The target is the mRNA interferase ChpB from Pseudomonadota, the RNA-cleaving toxin of a toxin-antitoxin pair.

Target sequence: MAKYNFKRGDIITVCLNPVVGNELQGESRPALVLSDHTFHNLGFMMIAPITQGNAALARNNGFAVTLSGTGCKTQGVIVAYQSRIIDFKGRNAKKVESVPDYILAETQDIIEAILKD

The site spans two helical stretches, a strand and the loops around them. The binder is an antibody Fv, with a heavy chain (HC) and a light chain (LC).

Starting design: VH: EVQLLESGGGLVQPGGSLRLSCAASGFTFSNYIMSWVRQAPGKGLEWVSSIYPSRGYKYYADSVKGRFTISRDNSKNTLYLQMNSLRAEDTAVYYCARTGPILGYYIGGFDVWGQGTTVTVSS VL: QAVLTQPASLSASPGASASLTCTLRSGINVGRNEIYWYQQKPGSPPQYLLRYLSDSDKQQGSGVPSRFSGSKDASANAGILLISGLQSEDEADYYCMIRHGYAKVFGGGTKLTVL

Predicted structure:
């Protein structure tokens, strides 16, 4: 059985295809894991995709977190407004690194602002 | 219009304490990272502390860790800085500053500043 | 070694251009870091001018004239603030800043004199 010990704050690569419309796609797209490893036991994961090619557009749309200055190998912006739940087992998920705590906090704050009054 | 107004500065002896306040208006305070930045007389800018809006994560410059505590009251749109064990080198104008990245502005820096409140630590 | 180094002063004539540099410490790659710029006039708080990561990821502060622009010199490991068409009101102190971990780190500032 493949190892699926992913945790909140991990950057993974994952297949996000298929998608519709303006949803970010890719066979091996970097994404931030937002959900807890206990939740992952259900076979699902909440992620926010990371983009480099459309970083300026994502930042202009808002609700995005830059990885600049973090020391992460992964570059670009976390697109918090495109967060989604995926079935990760069939999507070739692989851990790359973990973000610093303040990046996770920034992303969580955006999601909370989207969800609350 | 977006406004930040600091208060609570004054003259204090070394080892003393002060509590700074920053009243915010004209924006949804609870959606922003808030910060304190200080400037000693004739010197440059020094980041002091930041507080995140929802999870209460707090970060401090090494020069103030263990002596200063940042806090916020979102129901009162107010940012605070409790300064204990004050030293002469803490003498500065203290600015309240608004930071992102909440609600999509790229502003990872400080886009709105108060006029500052002066803290003088002198025997 | 300082995280960010700025020259203490710079002079330029009205109508000319000024190029203000912000050099990052060895080991911190300017290409991986977003450079923020602030202007401060005597007796006033700083004001946000712009940020620059790349030509495709940059942003001008609200109300900041387009004659202020950011760039980078990778060979010098430096961010650059270019002010073209200098006017007397551009005389001010200019600070660069980066995020360095969870901290915000300022340069020492450059006093720009417009003669």
């Amino acid at each position: 059985m493949a190892k699926y010990n992913f945790k909140r704050g991990d950057i993974i690569t994952v297949c996000l295809n298929p998608v519709v419309g303006n949803e970010l796609q890719g066979e091996s797209r970097p994404a931030l894991v937002l959900s807890d490893h206990t939740f992952h036991n259900l076979g699902f994961m909440m992620i926010a995709p990371i983009t480099q090619g459309n970083a300026a557009l994502a930042r202009n749309n808002g609700f995005a977190v830059t990885l600049s200055g973090t020391g992460c190998k992964t570059q670009g912006v976390i697109v918090a407004y495109q967060s989604r739940i995926i079935d990760f087992k069939g999507r070739n998920a692989k851990k790359v690194e973990s973000v610093p705590d303040y990046i996770l906090a920034e992303t969580q704050d955006i999601i909370e602002a989207i969800l609350k009054d | 219009e977006v406004q930040l107004l600091e208060s609570g500065g004054g003259l204090v002896q070394p080892g003393g304490s002060l509590r700074l306040s920053c009243a915010a208006s004209g924006f949804t305070f609870s959606n922003y990272i808030m910060s304190w930045v200080r400037q000693a007389p004739g010197k440059g800018l020094e980041w002091v502390s930041s507080i995140y809006p929802s999870r209460g994560y707090k970060y401090y410059a090494d020069s103030v860790k263990g002596r200063f505590t940042i806090s916020r009251d979102n129901s009162k749109n107010t940012l605070y800085l409790q300064m204990n064990s004050l030293r002469a080198e803490d003498t500065a104008v203290y600015y309240c500053a608004r930071t992102g990245p909440i609600l999509g502005y790229y502003i990872g820096g400080f886009d709105v500043w108060g006029q500052g409140t002066t803290v003088t630590v002198s025997s | 070694q300082a995280v960010l180094t700025q020259p203490a002063s710079l002079s330029a004539s009205p109508g000319a251009s000024a190029s203000l540099t912000c050099t990052l410490r060895s080991g911190i790659n300017v290409g991986r870091n977003e450079i923020y710029w602030y202007q401060q006039k005597p007796g006033s708080p700083p004001q946000y001018l712009l940020r620059y990561l790349s030509d495709s990821d940059k942003q001008q502060g609200s109300g900041v004239p387009s004659r202020f622009s950011g760039s980078k010199d990778a060979s010098a490991n430096a961010g650059i603030l270019l002010i073209s068409g200098l006017q007397s009101e551009d005389e001010a102190d200019y600070y660069c800043m980066i995020r360095h971990g969870y901290a915000k780190v300022f340069g020492g500032g450059t006093k720009l004199t417009v003669l």

One target helix carries Arg59, another carries the acidic Glu106, Asp109 and Glu112, and the strand runs through Ala64 to Thr66. Numbering is sequential along each chain, and binder residues are marked HC or LC. All structures and outcomes here are computed predictions, not measurements. Each variant is compared with the baseline, the best design so far.

Q: A quick check on HC p.Ser30Arg + HC p.Ile102Thr + LC p.Arg51Gln: gain, loss or wash?

A: A predicted gain, and this becomes the baseline. In CDR-H1, HC Arg30 reaches target Asp117. In CDR-H3, HC Ile102 lay against target Asp109, whereas threonine hydrogen-bonds to the backbone of target Arg59 and rests on Asp109's opposite flank of the site, at target Asn60. The LC framework substitution removes a positive charge near target Arg59, plausibly easing repulsion. The credit cannot be divided among the three.

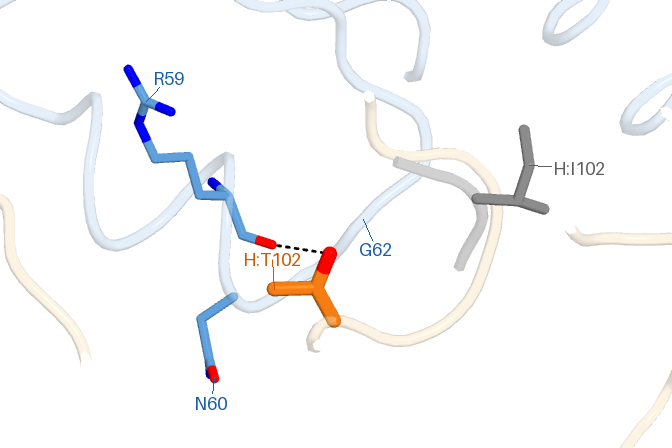
HC p.Ile102Thr near target Arg59, Asn60 and Gly62, with the old binder overlaid on the new pose, the old side chain gray, the new one orange and the target blue. The close-ups each come from a single predicted structure, whose polar contacts are dashed; only those that persist from model to model count as bonds in the text.

Q: What binding outcome do you expect from LC p.Asp57Ile?

A: Likely much weaker than the baseline. This CDR-L2 aspartate forms a salt bridge with target Arg59. Isoleucine touches target Ala55, Ala56 and Arg59, but nonpolar contact apparently cannot replace the charge pair.

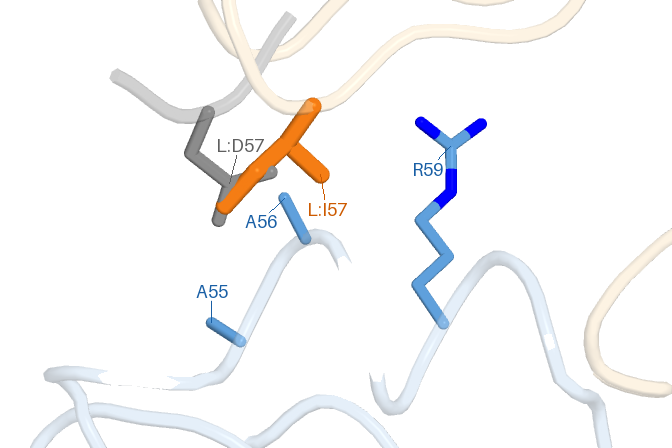
LC p.Asp57Ile beside target Ala55, Ala56 and Arg59.

Q: What is the net effect of HC p.Arg30Ser + HC p.Arg55Gly + HC p.Tyr105Ile?

A: A large loss in predicted binding. HC Arg30 gives up target Asp117. HC Arg55, in CDR-H2, gives up hydrogen bonds to target Gln108 and Asp109 and a salt bridge to Glu112. HC Tyr105, in CDR-H3, loses backbone pairing with target Phe63 and Ala64 and packing against Phe63, Ile110 and Ala113. None of the replacements keeps a stable contact, so any of them could contribute.

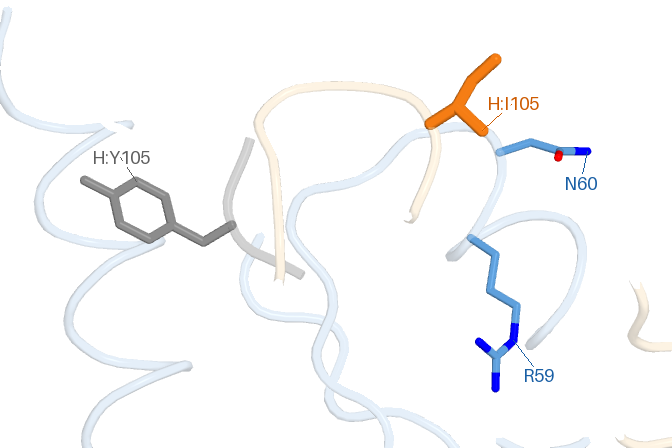
HC p.Tyr105Ile near target Arg59 and Asn60, with the old binder overlaid on the new pose.

Q: Your verdict on HC p.Arg30Asn + HC p.Ser54Val + LC p.Ser56Gly?

A: Detrimental, as modelled. HC Asn30 lets go of target Asp117. In CDR-H2, HC Val54 sits against target Asp109 and Glu112 but lacks the backbone hydrogen bond that serine made to Asp109. LC position 56 only grazes target Ala56 either way, so the HC substitutions seem the likelier causes.

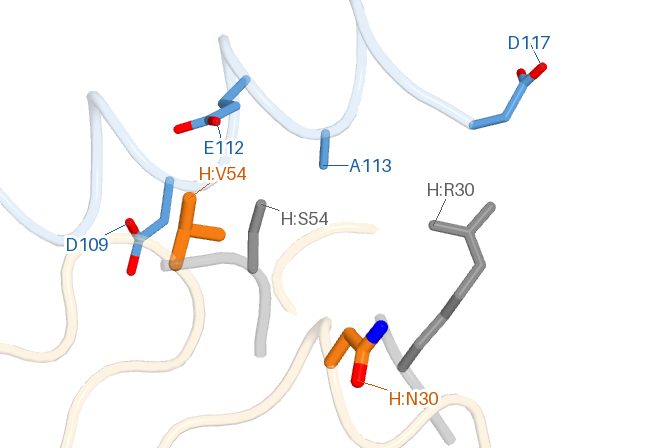
HC p.Ser54Val and HC p.Arg30Asn with target Asp109, Glu112, Ala113 and Asp117.

Q: So if we introduce LC p.Arg32Asn, does binding go down?

A: Yes, it is predicted to drop. In CDR-L1, LC Arg32 hydrogen-bonds to the target backbone at Gly69, Cys72 and Lys73 and leans on Gln75. Asparagine bonds only to target Gln75, and is probably too short to span that loop.

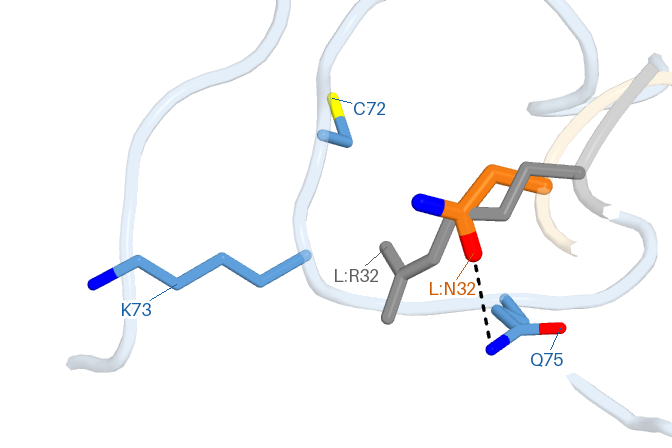
LC p.Arg32Asn beside target Cys72, Lys73 and Gln75.

Q: Now, LC p.Asp57Tyr + LC p.Arg99Ile + LC p.His100Tyr: good idea or bad idea for binding?

A: Bad idea; predicted binding falls sharply. The variant has no reliable placement on the target, so its contacts are unknown. In the baseline, LC Asp57 forms a salt bridge with target Arg59, and LC Arg99 in CDR-L3 forms one with target Glu106, while LC His100 hardly reaches the target. Losing those charge pairs is a plausible cause.

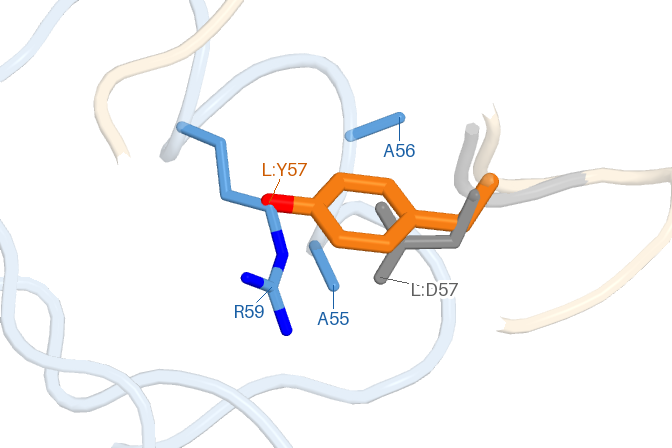
LC p.Asp57Tyr near target Ala55, Ala56 and Arg59, with the variant overlaid on the earlier design's pose.

Q: Gain, loss or wash for HC p.Ile107Asn?

A: A computed gain, and we carry it forward. This CDR-H3 isoleucine packed against target Thr66 and Glu106, which asparagine merely brushes. Meanwhile, HC Leu103 picks up target Asn61 and HC Tyr106 picks up target Thr66. Giving up a branched, nonpolar side chain may let the rest of the loop settle better.

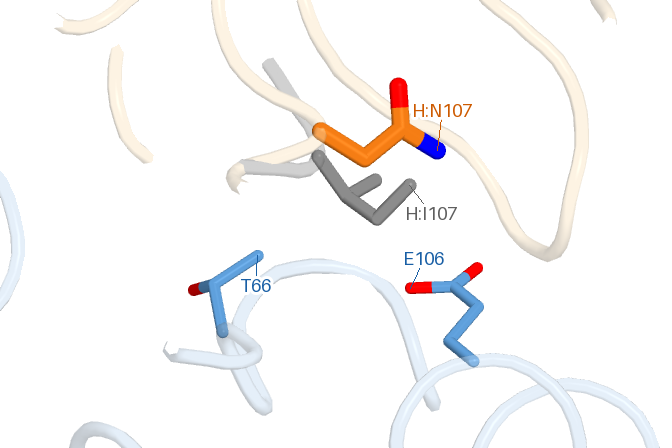
HC p.Ile107Asn beside target Thr66 and Glu106.

Q: How should HC p.Tyr57Met + HC p.Gly104Tyr bind relative to the baseline?

A: It is expected to bind better, and becomes the new baseline. In CDR-H2, HC Met57 keeps contact with target Ala105 and Asp109 and adds Glu106. Where glycine scarcely met the target, HC Tyr104 pairs its backbone with target Phe63 and Ala64 and packs against Phe63 and Ala113. HC Tyr105 held that role earlier and now lies against target Arg59, suggesting that CDR-H3 shifts register. HC Arg55 loses its salt bridge to target Glu112 along the way. Neither substitution is tested alone.

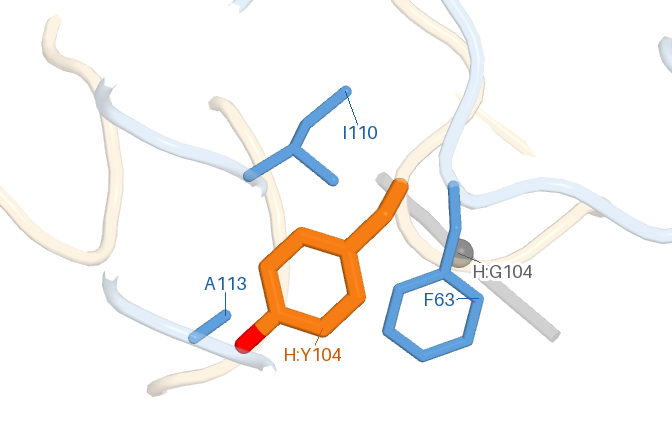
HC p.Gly104Tyr with target Phe63, Ile110 and Ala113.

Q: On balance, what does HC p.Pro53Ala + HC p.Asn107Ile do to binding?

A: It gives a predicted net loss. HC position 53 stays at the fringe of target Asp109. HC Ile107 regains target Thr66, but HC Tyr105 loses that residue and HC Tyr106 loses target Val65. This fits the idea that isoleucine hinders its neighbours, though removing the proline may also matter.

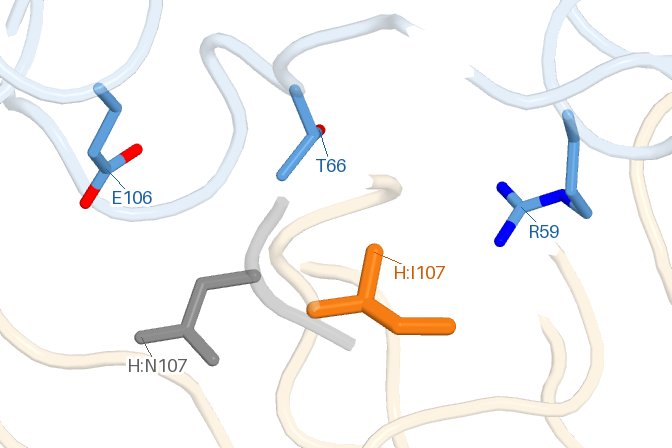
HC p.Asn107Ile with target Arg59, Thr66 and Glu106.

Q: What is the verdict on HC p.Thr102Trp + HC p.Tyr106Met?

A: Detrimental, by prediction. HC Trp102 contacts target Arg59 and hydrogen-bonds to Asn60, but forfeits threonine's bond to the Arg59 backbone. HC Met106 preserves tyrosine's packing against target Val65, Glu106, Asp109 and Ile110, yet loses hydrogen bonds to Asp109 and the Thr66 backbone. Bulk seems a poor exchange for those particular bonds.

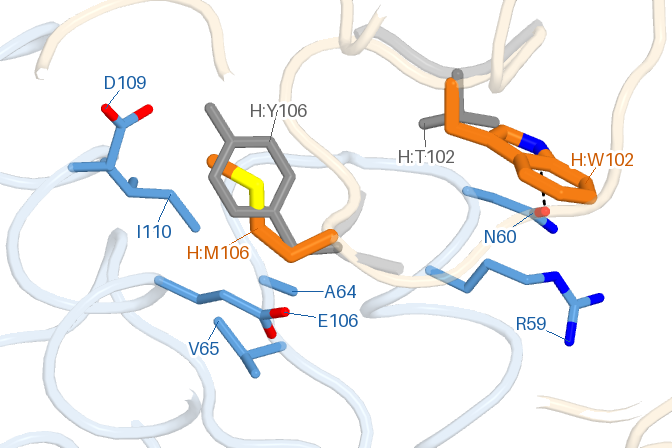
HC p.Tyr106Met and HC p.Thr102Trp with target residues including Arg59, Asn60, Val65 and Asp109.

Q: If we make HC p.Pro53Lys + HC p.Ser54His, does binding fall?

A: Yes, modelled binding falls. HC Lys53 finds no firm partner despite the acids nearby. HC His54 reaches target Ala113 and Asp117 but loses serine's hydrogen bond to the Asp109 backbone. HC Arg55 also trades its bond to target Gln108 for a salt bridge with Glu112. The larger residues may nudge CDR-H2 out of its seat.

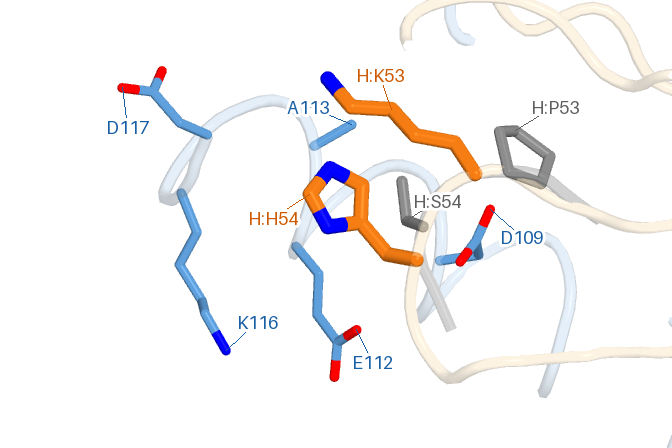
HC p.Ser54His and HC p.Pro53Lys with target Asp109, Glu112, Ala113, Lys116 and Asp117.

Q: How about HC p.Tyr105Ile by itself: good idea or bad?

A: Bad idea; expected affinity drops. Isoleucine keeps target Arg59 and Ala64 but misses Thr66, and HC Leu103 loses its backbone pairing with target Phe63. The broad ring probably both covers this surface and steadies the loop.

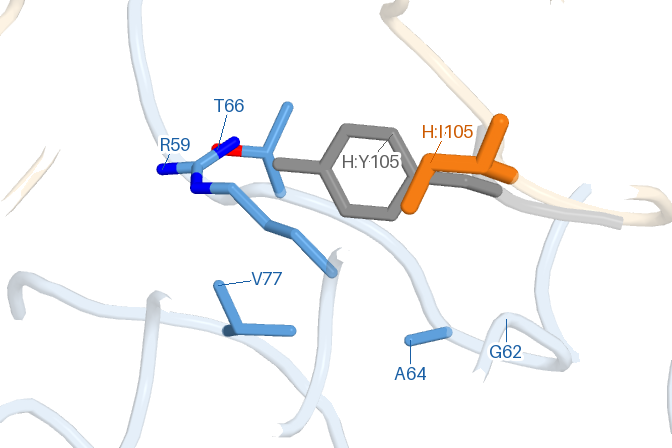
HC p.Tyr105Ile with target Arg59, Gly62, Ala64, Thr66 and Val77.

Q: A quick check on HC p.Thr102Gly: gain, loss or wash?

A: A predicted loss. Glycine keeps neither the hydrogen bond to the target Arg59 backbone nor the contact with Asn60, and HC Leu103 again unpairs from target Phe63. This lone substitution suggests that threonine anchors the loop, although glycine's flexibility could add to the cost.

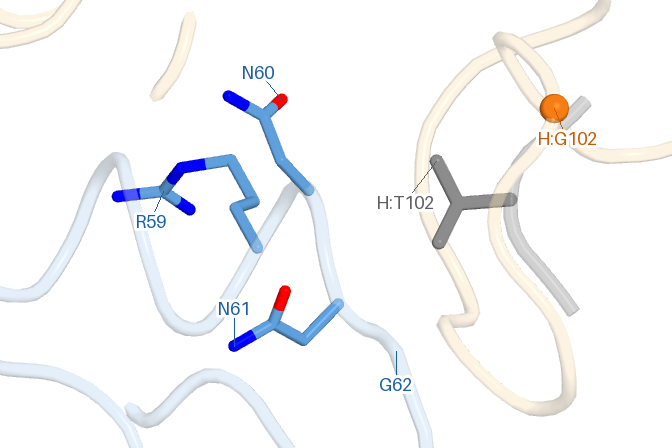
HC p.Thr102Gly beside target Arg59, Asn60, Asn61 and Gly62.

Q: What outcome do you expect from HC p.Tyr52Glu + HC p.Tyr106Met + LC p.Asn33His?

A: Predicted binding is severely impaired. In CDR-H2, HC Tyr52 hydrogen-bonds to target Glu106, whereas glutamate brings a negative charge close to Glu106 and Asp109, where repulsion is likely. HC Met106 again lacks tyrosine's bonds to target Asp109 and Thr66. LC His33 makes firmer contact with target Gly69, without rescuing the variant.

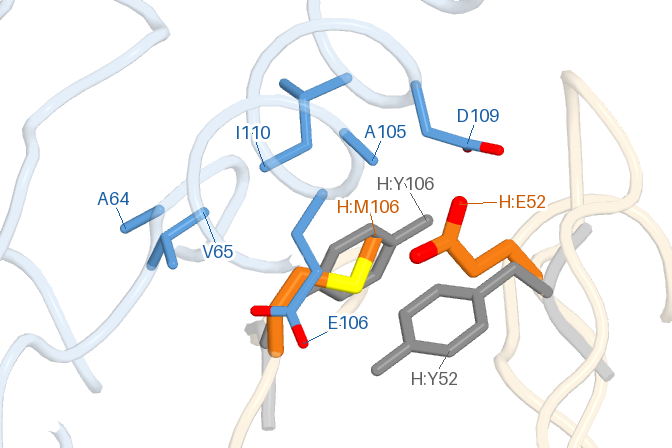
HC p.Tyr106Met and HC p.Tyr52Glu with target residues including Val65, Glu106, Asp109 and Ile110.

Q: What is the net effect of HC p.Arg55Ser + HC p.Met57Tyr + HC p.Tyr105Arg?

A: A net loss in computed binding. HC Ser55 bonds to target Asp109 but no longer reaches Gln108, and HC Tyr57 does not hold methionine's contacts with that helix. HC Arg105 replaces ring packing with a positive charge near target Arg59, while HC Tyr104 and HC Tyr106 unpair from target Ala64. Lost contacts and repulsion may both contribute.

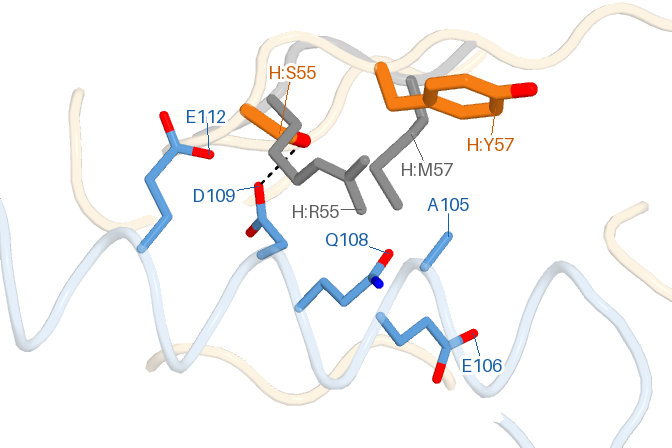
HC p.Arg55Ser and HC p.Met57Tyr with target Ala105, Glu106, Gln108, Asp109 and Glu112.

Q: And the verdict on LC p.Asp57Tyr alone?

A: Predicted to be detrimental. Tyrosine lies against target Ala56 and Arg59 but cannot form aspartate's salt bridge, and some CDR-H3 backbone pairing disappears too. As with isoleucine here, the missing negative charge is the simplest explanation.

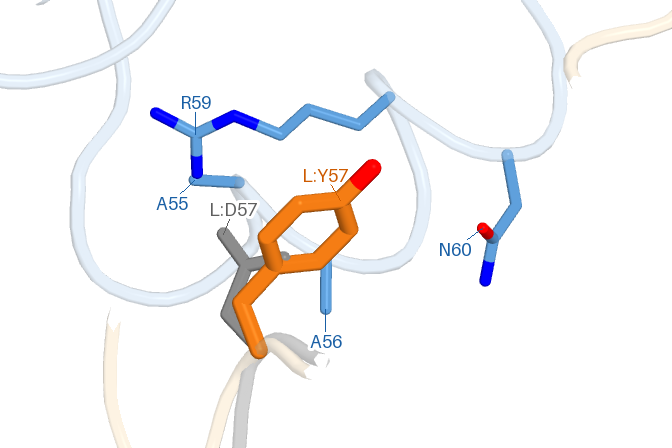
LC p.Asp57Tyr beside target Ala55, Ala56, Arg59 and Asn60.

Q: So if we introduce HC p.Tyr52Lys + HC p.Thr102Gln, does binding go down?

A: Yes, steeply, in the prediction. HC Lys52 replaces tyrosine's hydrogen bond to target Glu106 with a salt bridge, but nearby HC Ser54 loses its hold on target Asp109. HC Gln102 touches target Arg59 without threonine's bond to its backbone. A new charge pair apparently cannot offset these losses, though we cannot tell which substitution costs more.

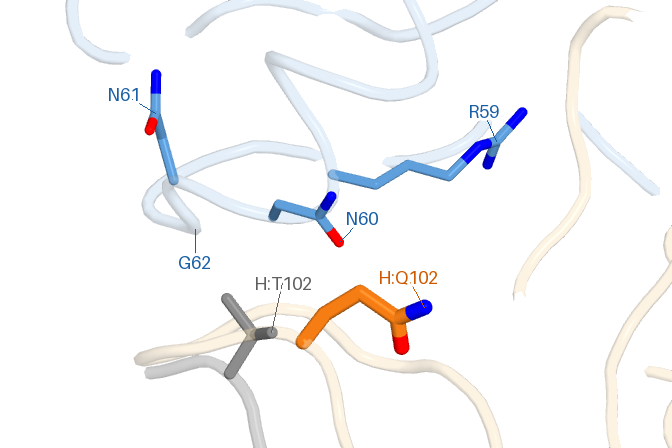
HC p.Thr102Gln beside target Arg59, Asn60, Asn61 and Gly62.

The best design overall carries HC p.Ser30Arg + HC p.Tyr57Met + HC p.Ile102Thr + HC p.Gly104Tyr + HC p.Ile107Asn + LC p.Arg51Gln. It is predicted to bind far better than the start, and its interface is modelled with confidence.

Final design: VH: EVQLLESGGGLVQPGGSLRLSCAASGFTFRNYIMSWVRQAPGKGLEWVSSIYPSRGMKYYADSVKGRFTISRDNSKNTLYLQMNSLRAEDTAVYYCARTGPTLYYYNGGFDVWGQGTTVTVSS VL: QAVLTQPASLSASPGASASLTCTLRSGINVGRNEIYWYQQKPGSPPQYLLQYLSDSDKQQGSGVPSRFSGSKDASANAGILLISGLQSEDEADYYCMIRHGYAKVFGGGTKLTVL

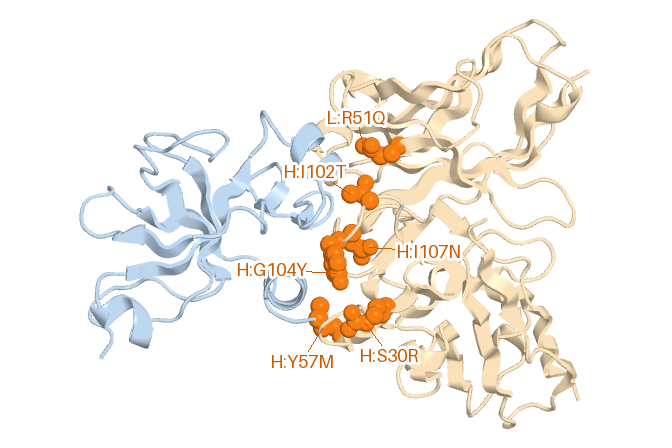
The whole final complex, with the target pale blue, the binder pale orange and the side chains that differ from the start as orange spheres.

What, then, does this target want? Along target Phe63 to Thr66, the predictions favor a CDR-H3 that pairs backbone to backbone and presents tyrosines at HC 104, 105 and 106. They favor flanking it with a small hydrogen-bonding threonine at HC 102, and asparagine over isoleucine at HC 107. Target Arg59 is best met by an acid at LC 57, and the loop around target Gly69 by a long arginine at LC 32.

Along the acidic helix and just beyond it, the favored set is HC Tyr52 and a small HC Ser54 for hydrogen bonds, HC Met57 for packing, and arginines at HC 30, HC 55 and LC 99. That evidence comes from combined substitutions, as it does for HC 104 and 106, so each individual role is less certain.

The predictions argue against positive charge beside target Arg59, negative charge beside target Glu106 and Asp109, and trading a well-placed hydrogen bond or salt bridge for bulk.